Engineer: The target is an ABC transporter ATP-binding protein, or possibly one domain of it: MPDLLIEGAAVTRRFQQGDMDVYALRPASFQVRSGDRIALLGPSGSGKSTLLHLMADLDRPSTGQLTWPALGPSGALRPKHIGMVFQAPSLIPTLSAVENVEVPLRLVGGVSRPREVAMQMLELLGLTAVADKLPDELSGGQAQRVALARAVVLKPRLVLADEPTGQLDQPTARQTIETLLNSIDGSDAALVIATHDPMVAERMKVTWLMDHGTLRAPQIGCANDQAVA

The starting design is an 80-residue minibinder: MSKEEQRILRTVADYVYQRLKEILEFADEEYREEIEERIEEFEYFADNDIGDFDEEEIEILKEYLLLFLDIVPFIAERRR

In silico complex, binder last:
């Protein structure tokens, strides 16, 4: 059985807006296992980012139970076990591309030769030529691929990407998705991509649908389709 | 700790500190008190030379930076 990386049981997220509660995520139950390739597909405002941020341990559920059985406890997940990619690259502007990729290596500790490790990741992603450039010297696609390198440099078992191509033209978006898939190919890492673009969703094995805060995913008893893939 | 590592840690700490101060003005009530507490904790690290910190202080700083590196962009997006 592939390891269980995330398990949610009737997870909700609500926000109080004035006198009313707004449910950004209505009760959702789901599992993510090693090797999964999941597209979280839905329009803007459907709750995709809310769900993804809960999976990333960036936010807490309002009700329900959310755990990371094979990864560890809340508070000890990112960046070592979970790599997070946002729609904006969010690179530190005064660090070069390679220095941005070094940050997680230096913060986690115990990594010898973090510059060499960061350069190897940049080389894998075709970014060696821009390693010494600052973020404002990078194209949008280059900056996003540097952010991908940073997110995966520790070889996390789970990669969560929130609209990672939403600001890119189609050819650059295709290249970025290919880069992301290649960065985890041959590993047991799982990938969940939140997107509104069906063309991005087609690159995944399984599609979960989000609509007005409701998650429509395969039932737990249907997990065999994911395991066969 | 090498001078290059000190410079990178200084840069990341200053970045997180300044970003927390910038987003506090727009933070939802839900996050405001936590952001204020973190700013107070980072002031110690912002006001002092990292070269003077002992190993325990460096590890505490690294743990804080690991927690907040992704939280800063997350909170900034929610102000929309």
């Amino acid at each position: 059985m592939p390891d269980l990386l995330i398990e949610g049981a009737a997870v909700t997220r609500r926000f109080q807006q004035g006198d009313m509660d707004v449910y950004a995520l209505r009760p959702a139950s789901f599992q993510v296992r090693s090797g999964d390739r999941i597209a979280l597909l839905g329009p803007s405002g459907s709750g995709k980012s809310t769900l993804l941020h809960l999976m990333a341990d960036l936010d807490r559920p309002s009700t329900g139970q959310l755990t990371w059985p094979a990864l560890g406890p809340s508070g000890a997940l990112r960046p070592k076990h979970i790599g997070m990619v946002f729609q904006a690259p969010s690179l530190i502007p005064t660090l070069s591309a390679v220095e941005n990729v070094e940050v997680p290596l230096r913060l986690v500790g115990g990594v010898s030769r973090p510059r060499e490790v960061a350069m190897q990741m940049l080389e894998l992603l075709g970014l060696t030529a821009v390693a010494d450039k600052l973020p404002d010297e990078l194209s949008g696609g280059q900056a996003q691929r540097v952010a991908l390198a940073r997110a995966v440099v520790l070889k996390p078992r789970l990669v969560l990407a929130d609209e990672p191509t939403g600001q890119l033209d189609q050819p650059t978006a295709r290249q970025t998705i290919e880069t992301l898939l290649n960065s985890i190919d041959g590993s047991d890492a799982a990938l969940v991509i939140a997107t509104h673009d069906p063309m991005v969703a087609e690159r995944m094995k399984v599609t979960w649908l989000m609509d007005h805060g409701t998650l429509r995913a395969p039932q737990i008893g249907c997990a065999n389709d994911q395991a066969v893939a | 700790m090498s001078k290059e590592e000190q410079r990178i840690l200084r840069t990341v700490a200053d970045y997180v500190y300044q970003r927390l101060k910038e987003i506090l003005e727009f933070a939802d009530e839900e996050y405001r008190e936590e952001i204020e507490e973190r700013i107070e904790e980072f002031e110690y690290f912002a006001d002092n030379d990292i070269g003077d910190f002992d190993e325990e202080e460096i590890e505490i700083l690294k743990e804080y930076l690991l927690l907040f590196l992704d939280i800063v962009p997350f909170i900034a997006e929610r102000r929309r």

Where does it sit?

Analyst: Binder helix 1 lies across the target's I92, P93 and L95, beside a helix bearing E99, E102 and R106. Binder helix 3 runs from the target's L107, past P79, to F86, H53, L58 and D59. All structures and outcomes here are computed, and none is measured.

Engineer: The first mutant is E4R/I71F. How does it fare?

Analyst: It comes out ahead of the start in the prediction and becomes the incumbent. Binder E4 forms a salt bridge with target R115 but sits near the like charges of E99 and E102. Arginine pairs with both glutamates, at the price of lying near target R106 and R115. Binder position 71 only grazes target L58 with either side chain. The charge reversal is the likelier cause, though the two changes are not separated.

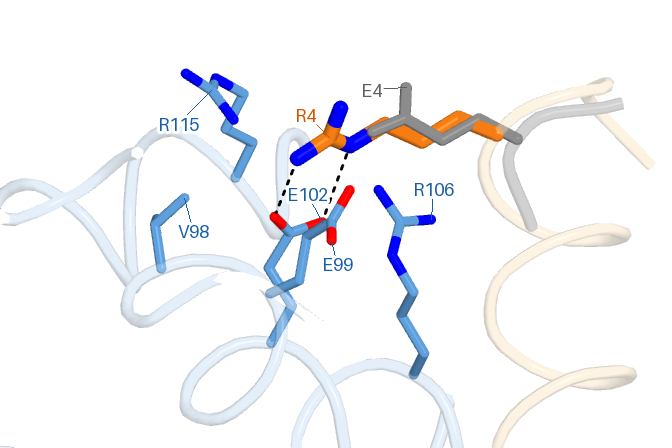
E4R beside target E99, E102, R106 and R115, with the old side chain gray, the new one orange and target residues blue. Each close-up shows one of several predicted models, with close polar atoms joined by dashes; the text goes by what most predictions agree on, which may be fewer bonds.

Engineer: What happens with L66Y/F74Y, both in helix 3?

Analyst: The prediction puts it behind the incumbent. Binder Y66 keeps leucine's contacts with target P79, L107 and V108 and adds hydrogen bonds to the backbone of the last two. Binder Y74 stays against target H53, L58 and F86 and now hydrogen-bonds to D59, while binder E77 loses its bond to the backbone of target A88. A hydroxyl must shed water to enter an interface, so the new bonds may not repay their cost.

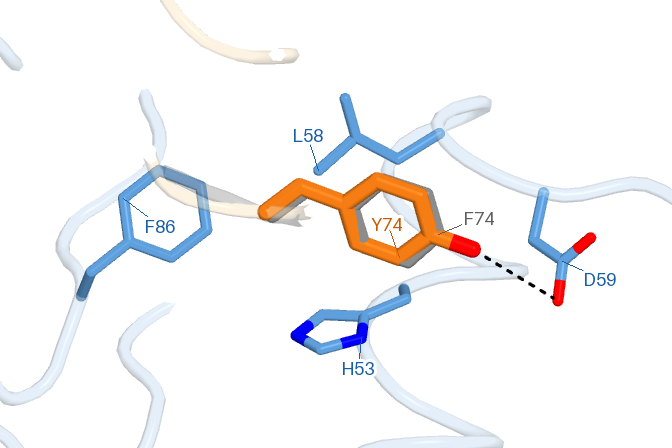
F74Y among target H53, L58, D59 and F86.

Engineer: And V12T/A76E?

Analyst: This mutant comes out ahead in the prediction, so it is the new incumbent and both changes carry forward with E4R/I71F. In helix 1, binder V12 touches target I92 and V103, whereas the similarly sized but more polar threonine keeps only I92. In helix 3, binder A76 has no lasting contact, and glutamate just brushes target S90. Binder I8 also gains contact with target E102. These small shifts do not clearly explain the gain.

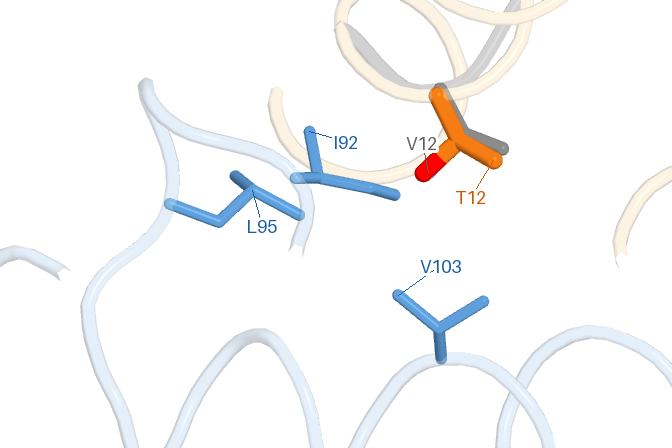
V12T near target I92, L95 and V103.

Engineer: How does R7K/L67R compare?

Analyst: It comes out level in the prediction, so the incumbent stays. Lysine at binder position 7 preserves the salt bridge to target E99, suggesting that either positive side chain serves. Binder L67 rests against target G75, while arginine there only skims target R78. Elsewhere, binder I8 picks up target V103, and binder E5 loses its salt bridge to target R106.

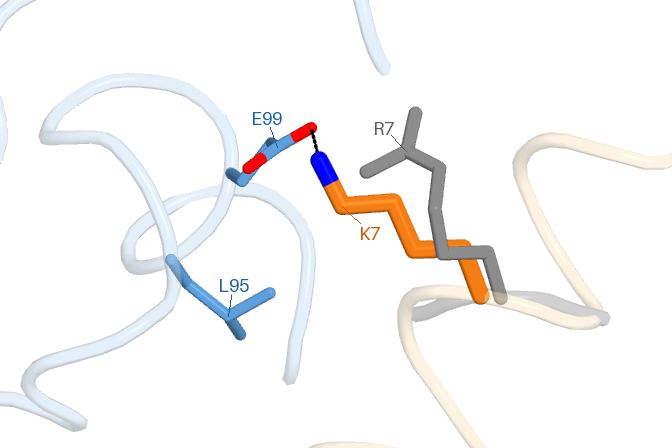
R7K with target L95 and E99.

Engineer: What about E5A/E34D?

Analyst: The prediction has it about even with the incumbent, and neither change is kept. Alanine at binder position 5 still touches target R106 but cannot form glutamate's salt bridge, so that pairing looks dispensable. Binder position 34, in helix 2, has no stable contact with the target as either acid.

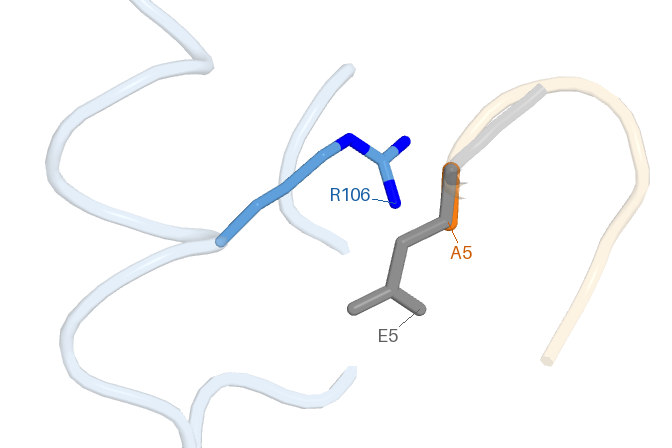
E5A next to target R106.

Engineer: What does R32K/L67R do?

Analyst: It ties with the incumbent in the prediction and is not adopted. Binder position 32, in helix 2, makes no lasting contact as arginine or lysine. L67R again exchanges contact with target G75 for a glancing touch on target R78, which suggests that leucine's contact contributes little.

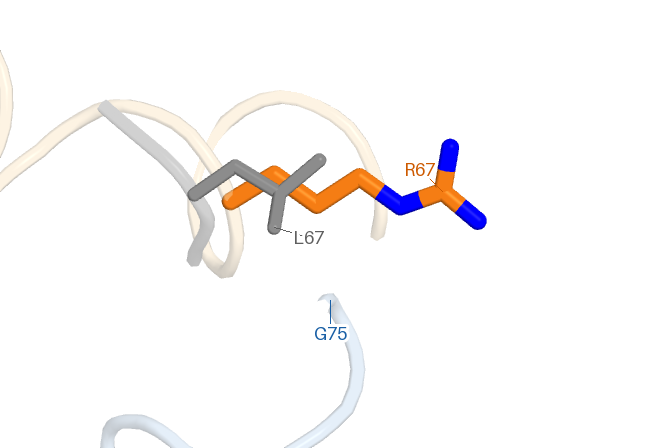
L67R beside target G75.

Engineer: And with T11A/L67R?

Analyst: The predicted result is level, leaving the incumbent in place. Alanine at binder position 11 reaches target L95 as threonine does, so a methyl group appears sufficient on this nonpolar patch. Binder R67 behaves as before, and binder E77 gains a hydrogen bond to target H53 without an evident net benefit.

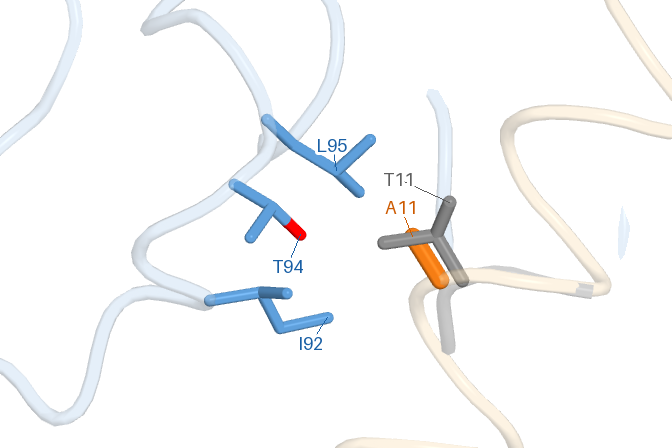
T11A near target I92, T94 and L95.

Engineer: How about E77S/R78L, toward the end of helix 3?

Analyst: It comes out neither ahead nor behind in the prediction, and the incumbent holds. Binder E77 lies against target F86 and hydrogen-bonds to the backbone of Q87, but is close to the negative D162. Binder R78 leans on target F15. Serine and leucine give up all of this and merely graze target H53. Relief from repulsion may offset the lost contacts, or this end may simply matter little.

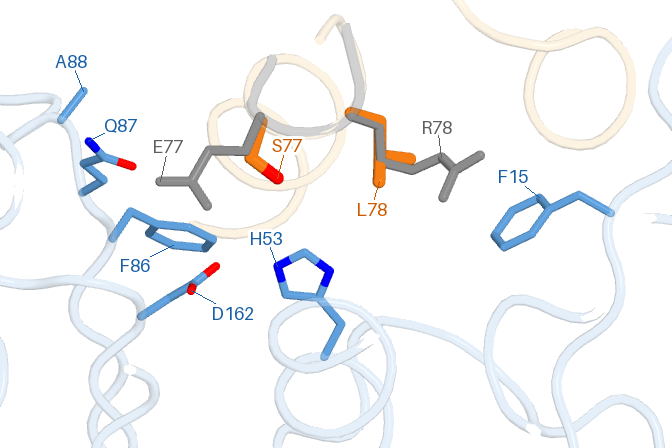
E77S/R78L with target F15, H53, F86, Q87 and D162.

Engineer: Where does I8P/E77R land?

Analyst: Far behind the incumbent in the prediction. Binder I8 nestles among target L95, E99, E102 and R106; proline retains only R106, and binder R4 loses its salt bridges to E99 and E102. Binder R77 leaves target F86 and Q87 to pair with D162, hydrogen-bond to S49 and touch H53. That looks chemically reasonable, so I suspect the proline, which lacks the backbone NH a helix needs and may distort helix 1.

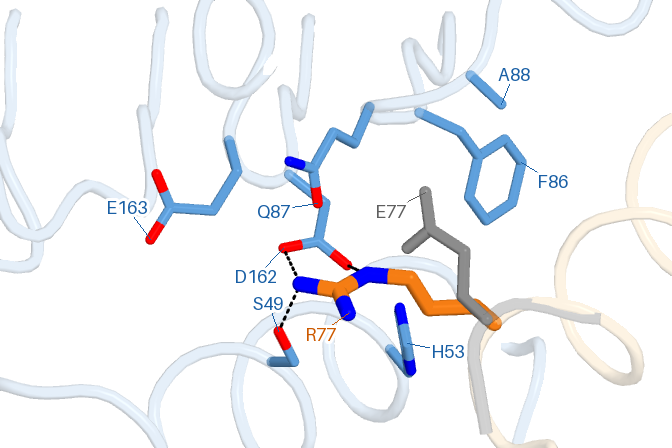
E77R near target S49, H53, F86, Q87 and D162.

Engineer: What is the outcome for F74L/E76P?

Analyst: This pair comes out behind in the prediction. Binder F74 spans target H53, L58, D59 and F86, while the smaller leucine reaches only H53 and F86. Binder P76 loses the light touch on target S90, and neighboring E77 loses target F86 and Q87. Helix 2 shifts its contacts, with binder Y31 releasing target R13 and joining E34 at target R60. A less filled site, a proline-strained helix or both could be responsible.

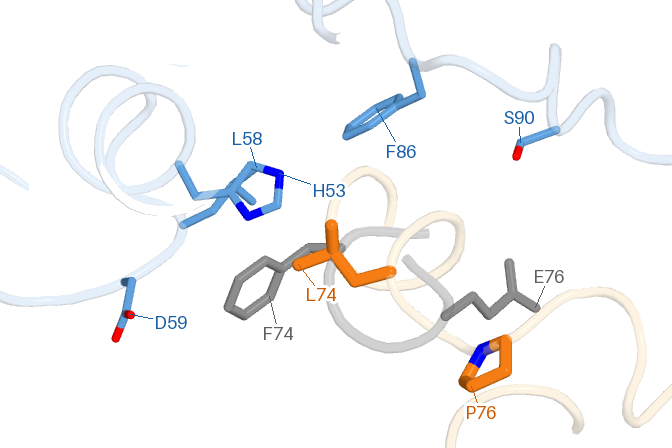
F74L/E76P with target H53, L58, D59, F86 and S90.

Engineer: And when the combination is E5I/F74L?

Analyst: It falls far behind in the prediction. Binder L74 now holds target H53 and L58 but misses D59 and F86. Binder I5 touches target R106 without a salt bridge, and binder I8 loses E102 and R106. New polar contacts, such as binder D28 with target R13, do not compensate. Since E5A drops the same bridge in a mutant that stays level, losing the ring at 74 is the stronger suspect, though isoleucine may contribute.

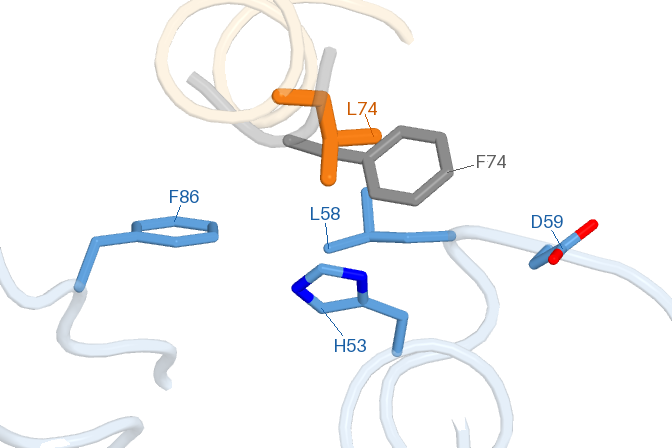
F74L among target H53, L58, D59 and F86.

Engineer: How does E30M/P73R turn out?

Analyst: The prediction rates it about equal, so the incumbent remains. In helix 2, binder E30 pairs with target R13 but sits near the negative D59; methionine sheds both interactions and touches target F15. Binder R73 keeps proline's contacts with target F86 and S90 and adds a hydrogen bond to the S90 backbone, but approaches the positive R150. Binder F74 also loses target F86, and other hydrogen bonds disappear. Gains and losses plausibly cancel.

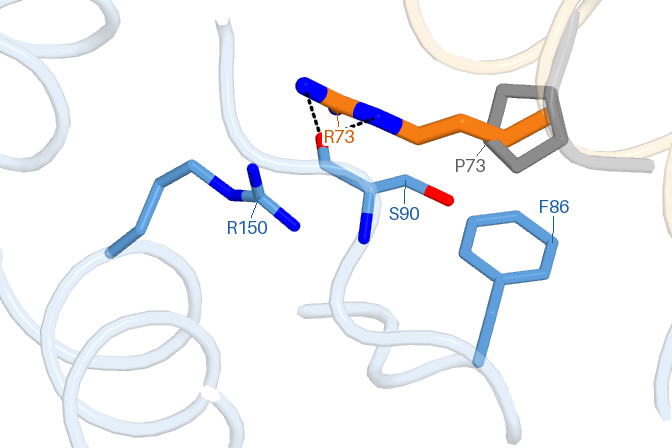
P73R near target F86, S90 and R150.

Engineer: What about L67V/E76P?

Analyst: It comes out far behind in the prediction. Binder V67 only skims target G75 and R78, and P76 no longer reaches target S90. Binder E5 loses its bridge to target R106, Y31 its bond to target R13, and E77 its contact with target F86. Arginine at 67 is tolerated without the G75 contact, so helix disruption is the more plausible cause, chiefly from proline, although branched valine also suits helices poorly.

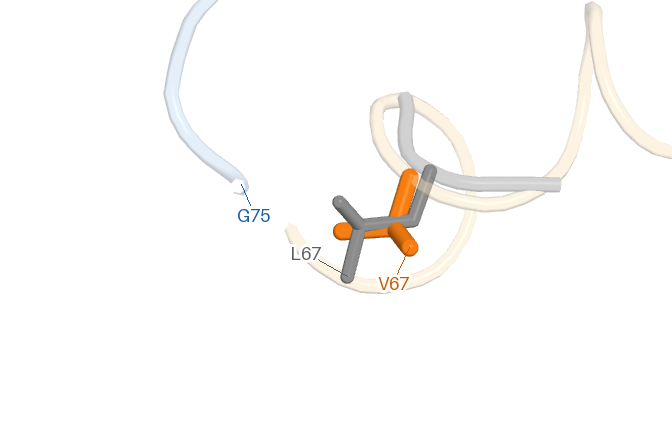
L67V beside target G75.

Engineer: How does K62N/E76L do?

Analyst: The prediction places it behind the incumbent. Binder K62 lies along target L107 and hydrogen-bonds to the backbone of R106. The shorter asparagine keeps L107 but loses the bond. Binder L76 makes no lasting contact where glutamate brushes target S90, and binder I8 loses target E102. Either the reduced reach at 62 or an unpartnered greasy side chain at 76 could account for it.

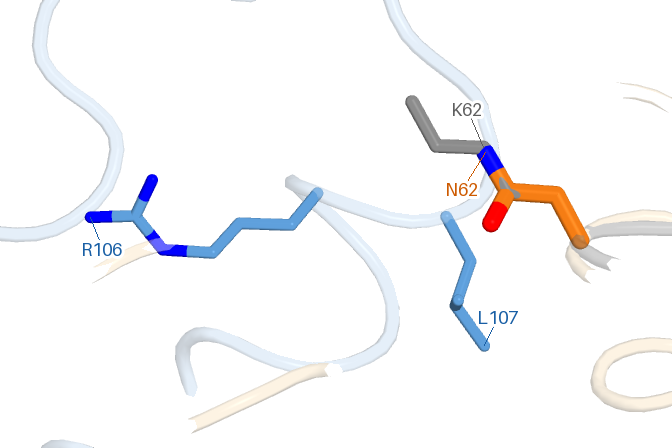
K62N next to target R106 and L107.

Engineer: And Y15L/L66F?

Analyst: That mutant comes out far behind in the prediction. Binder L15 still touches target I92 and P93, and binder F66 still touches target P79 and L107, so the contacts alone do not explain the drop. Shape may: leucine offers less flat surface than tyrosine at 15, and a ring may crowd position 66, which would also fit the L66Y mutant.

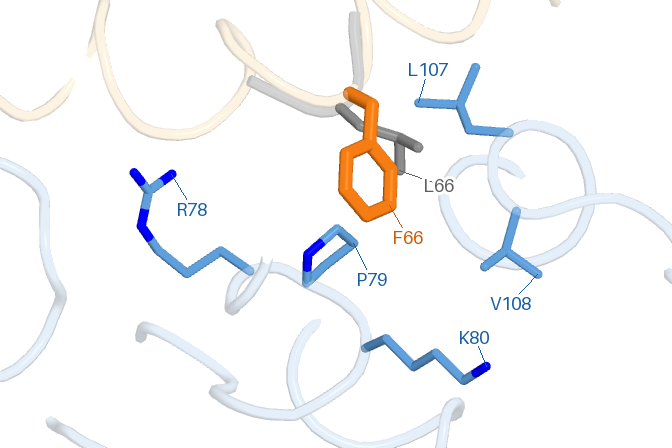
L66F near target R78, P79, L107 and V108.

Engineer: Which design is best overall?

Analyst: The incumbent, E4R/V12T/I71F/A76E, which comes out far ahead of the start and has a confidently predicted interface. Its sequence is: MSKREQRILRTTADYVYQRLKEILEFADEEYREEIEERIEEFEYFADNDIGDFDEEEIEILKEYLLLFLDFVPFIEERRR

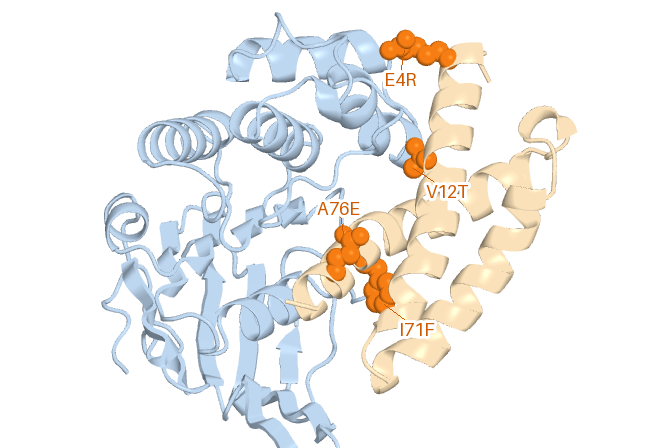
The final complex, with the target pale blue, the binder pale orange and side chains that differ from the start as orange spheres.

Engineer: So what does this target want from a binder?

Analyst: The predictions favor positive side chains at binder positions 4 and 7, facing the target's E99 and E102, with isoleucine at 8 against L95. They favor keeping binder Y15 over target I92 and P93, the long K62 and aliphatic L66 at target L107, and F74 among target H53, L58, D59 and F86. Threonine at 12 and glutamate at 76 are favored as a pair. Binder L65 against target L107 and D70 paired with target R78 also belong to the interface, but are never varied.

Binder positions 5, 11, 30, 32, 34, 67, 73, 77 and 78 each accept at least one substitution. The predictions argue against proline at 8 or 76, rings at 66, and leucine or tyrosine at 74. Because every mutant carries two changes, these preferences are inferences, but together they point to matched charges, intact helices and well-fitted nonpolar side chains over extra hydrogen bonds.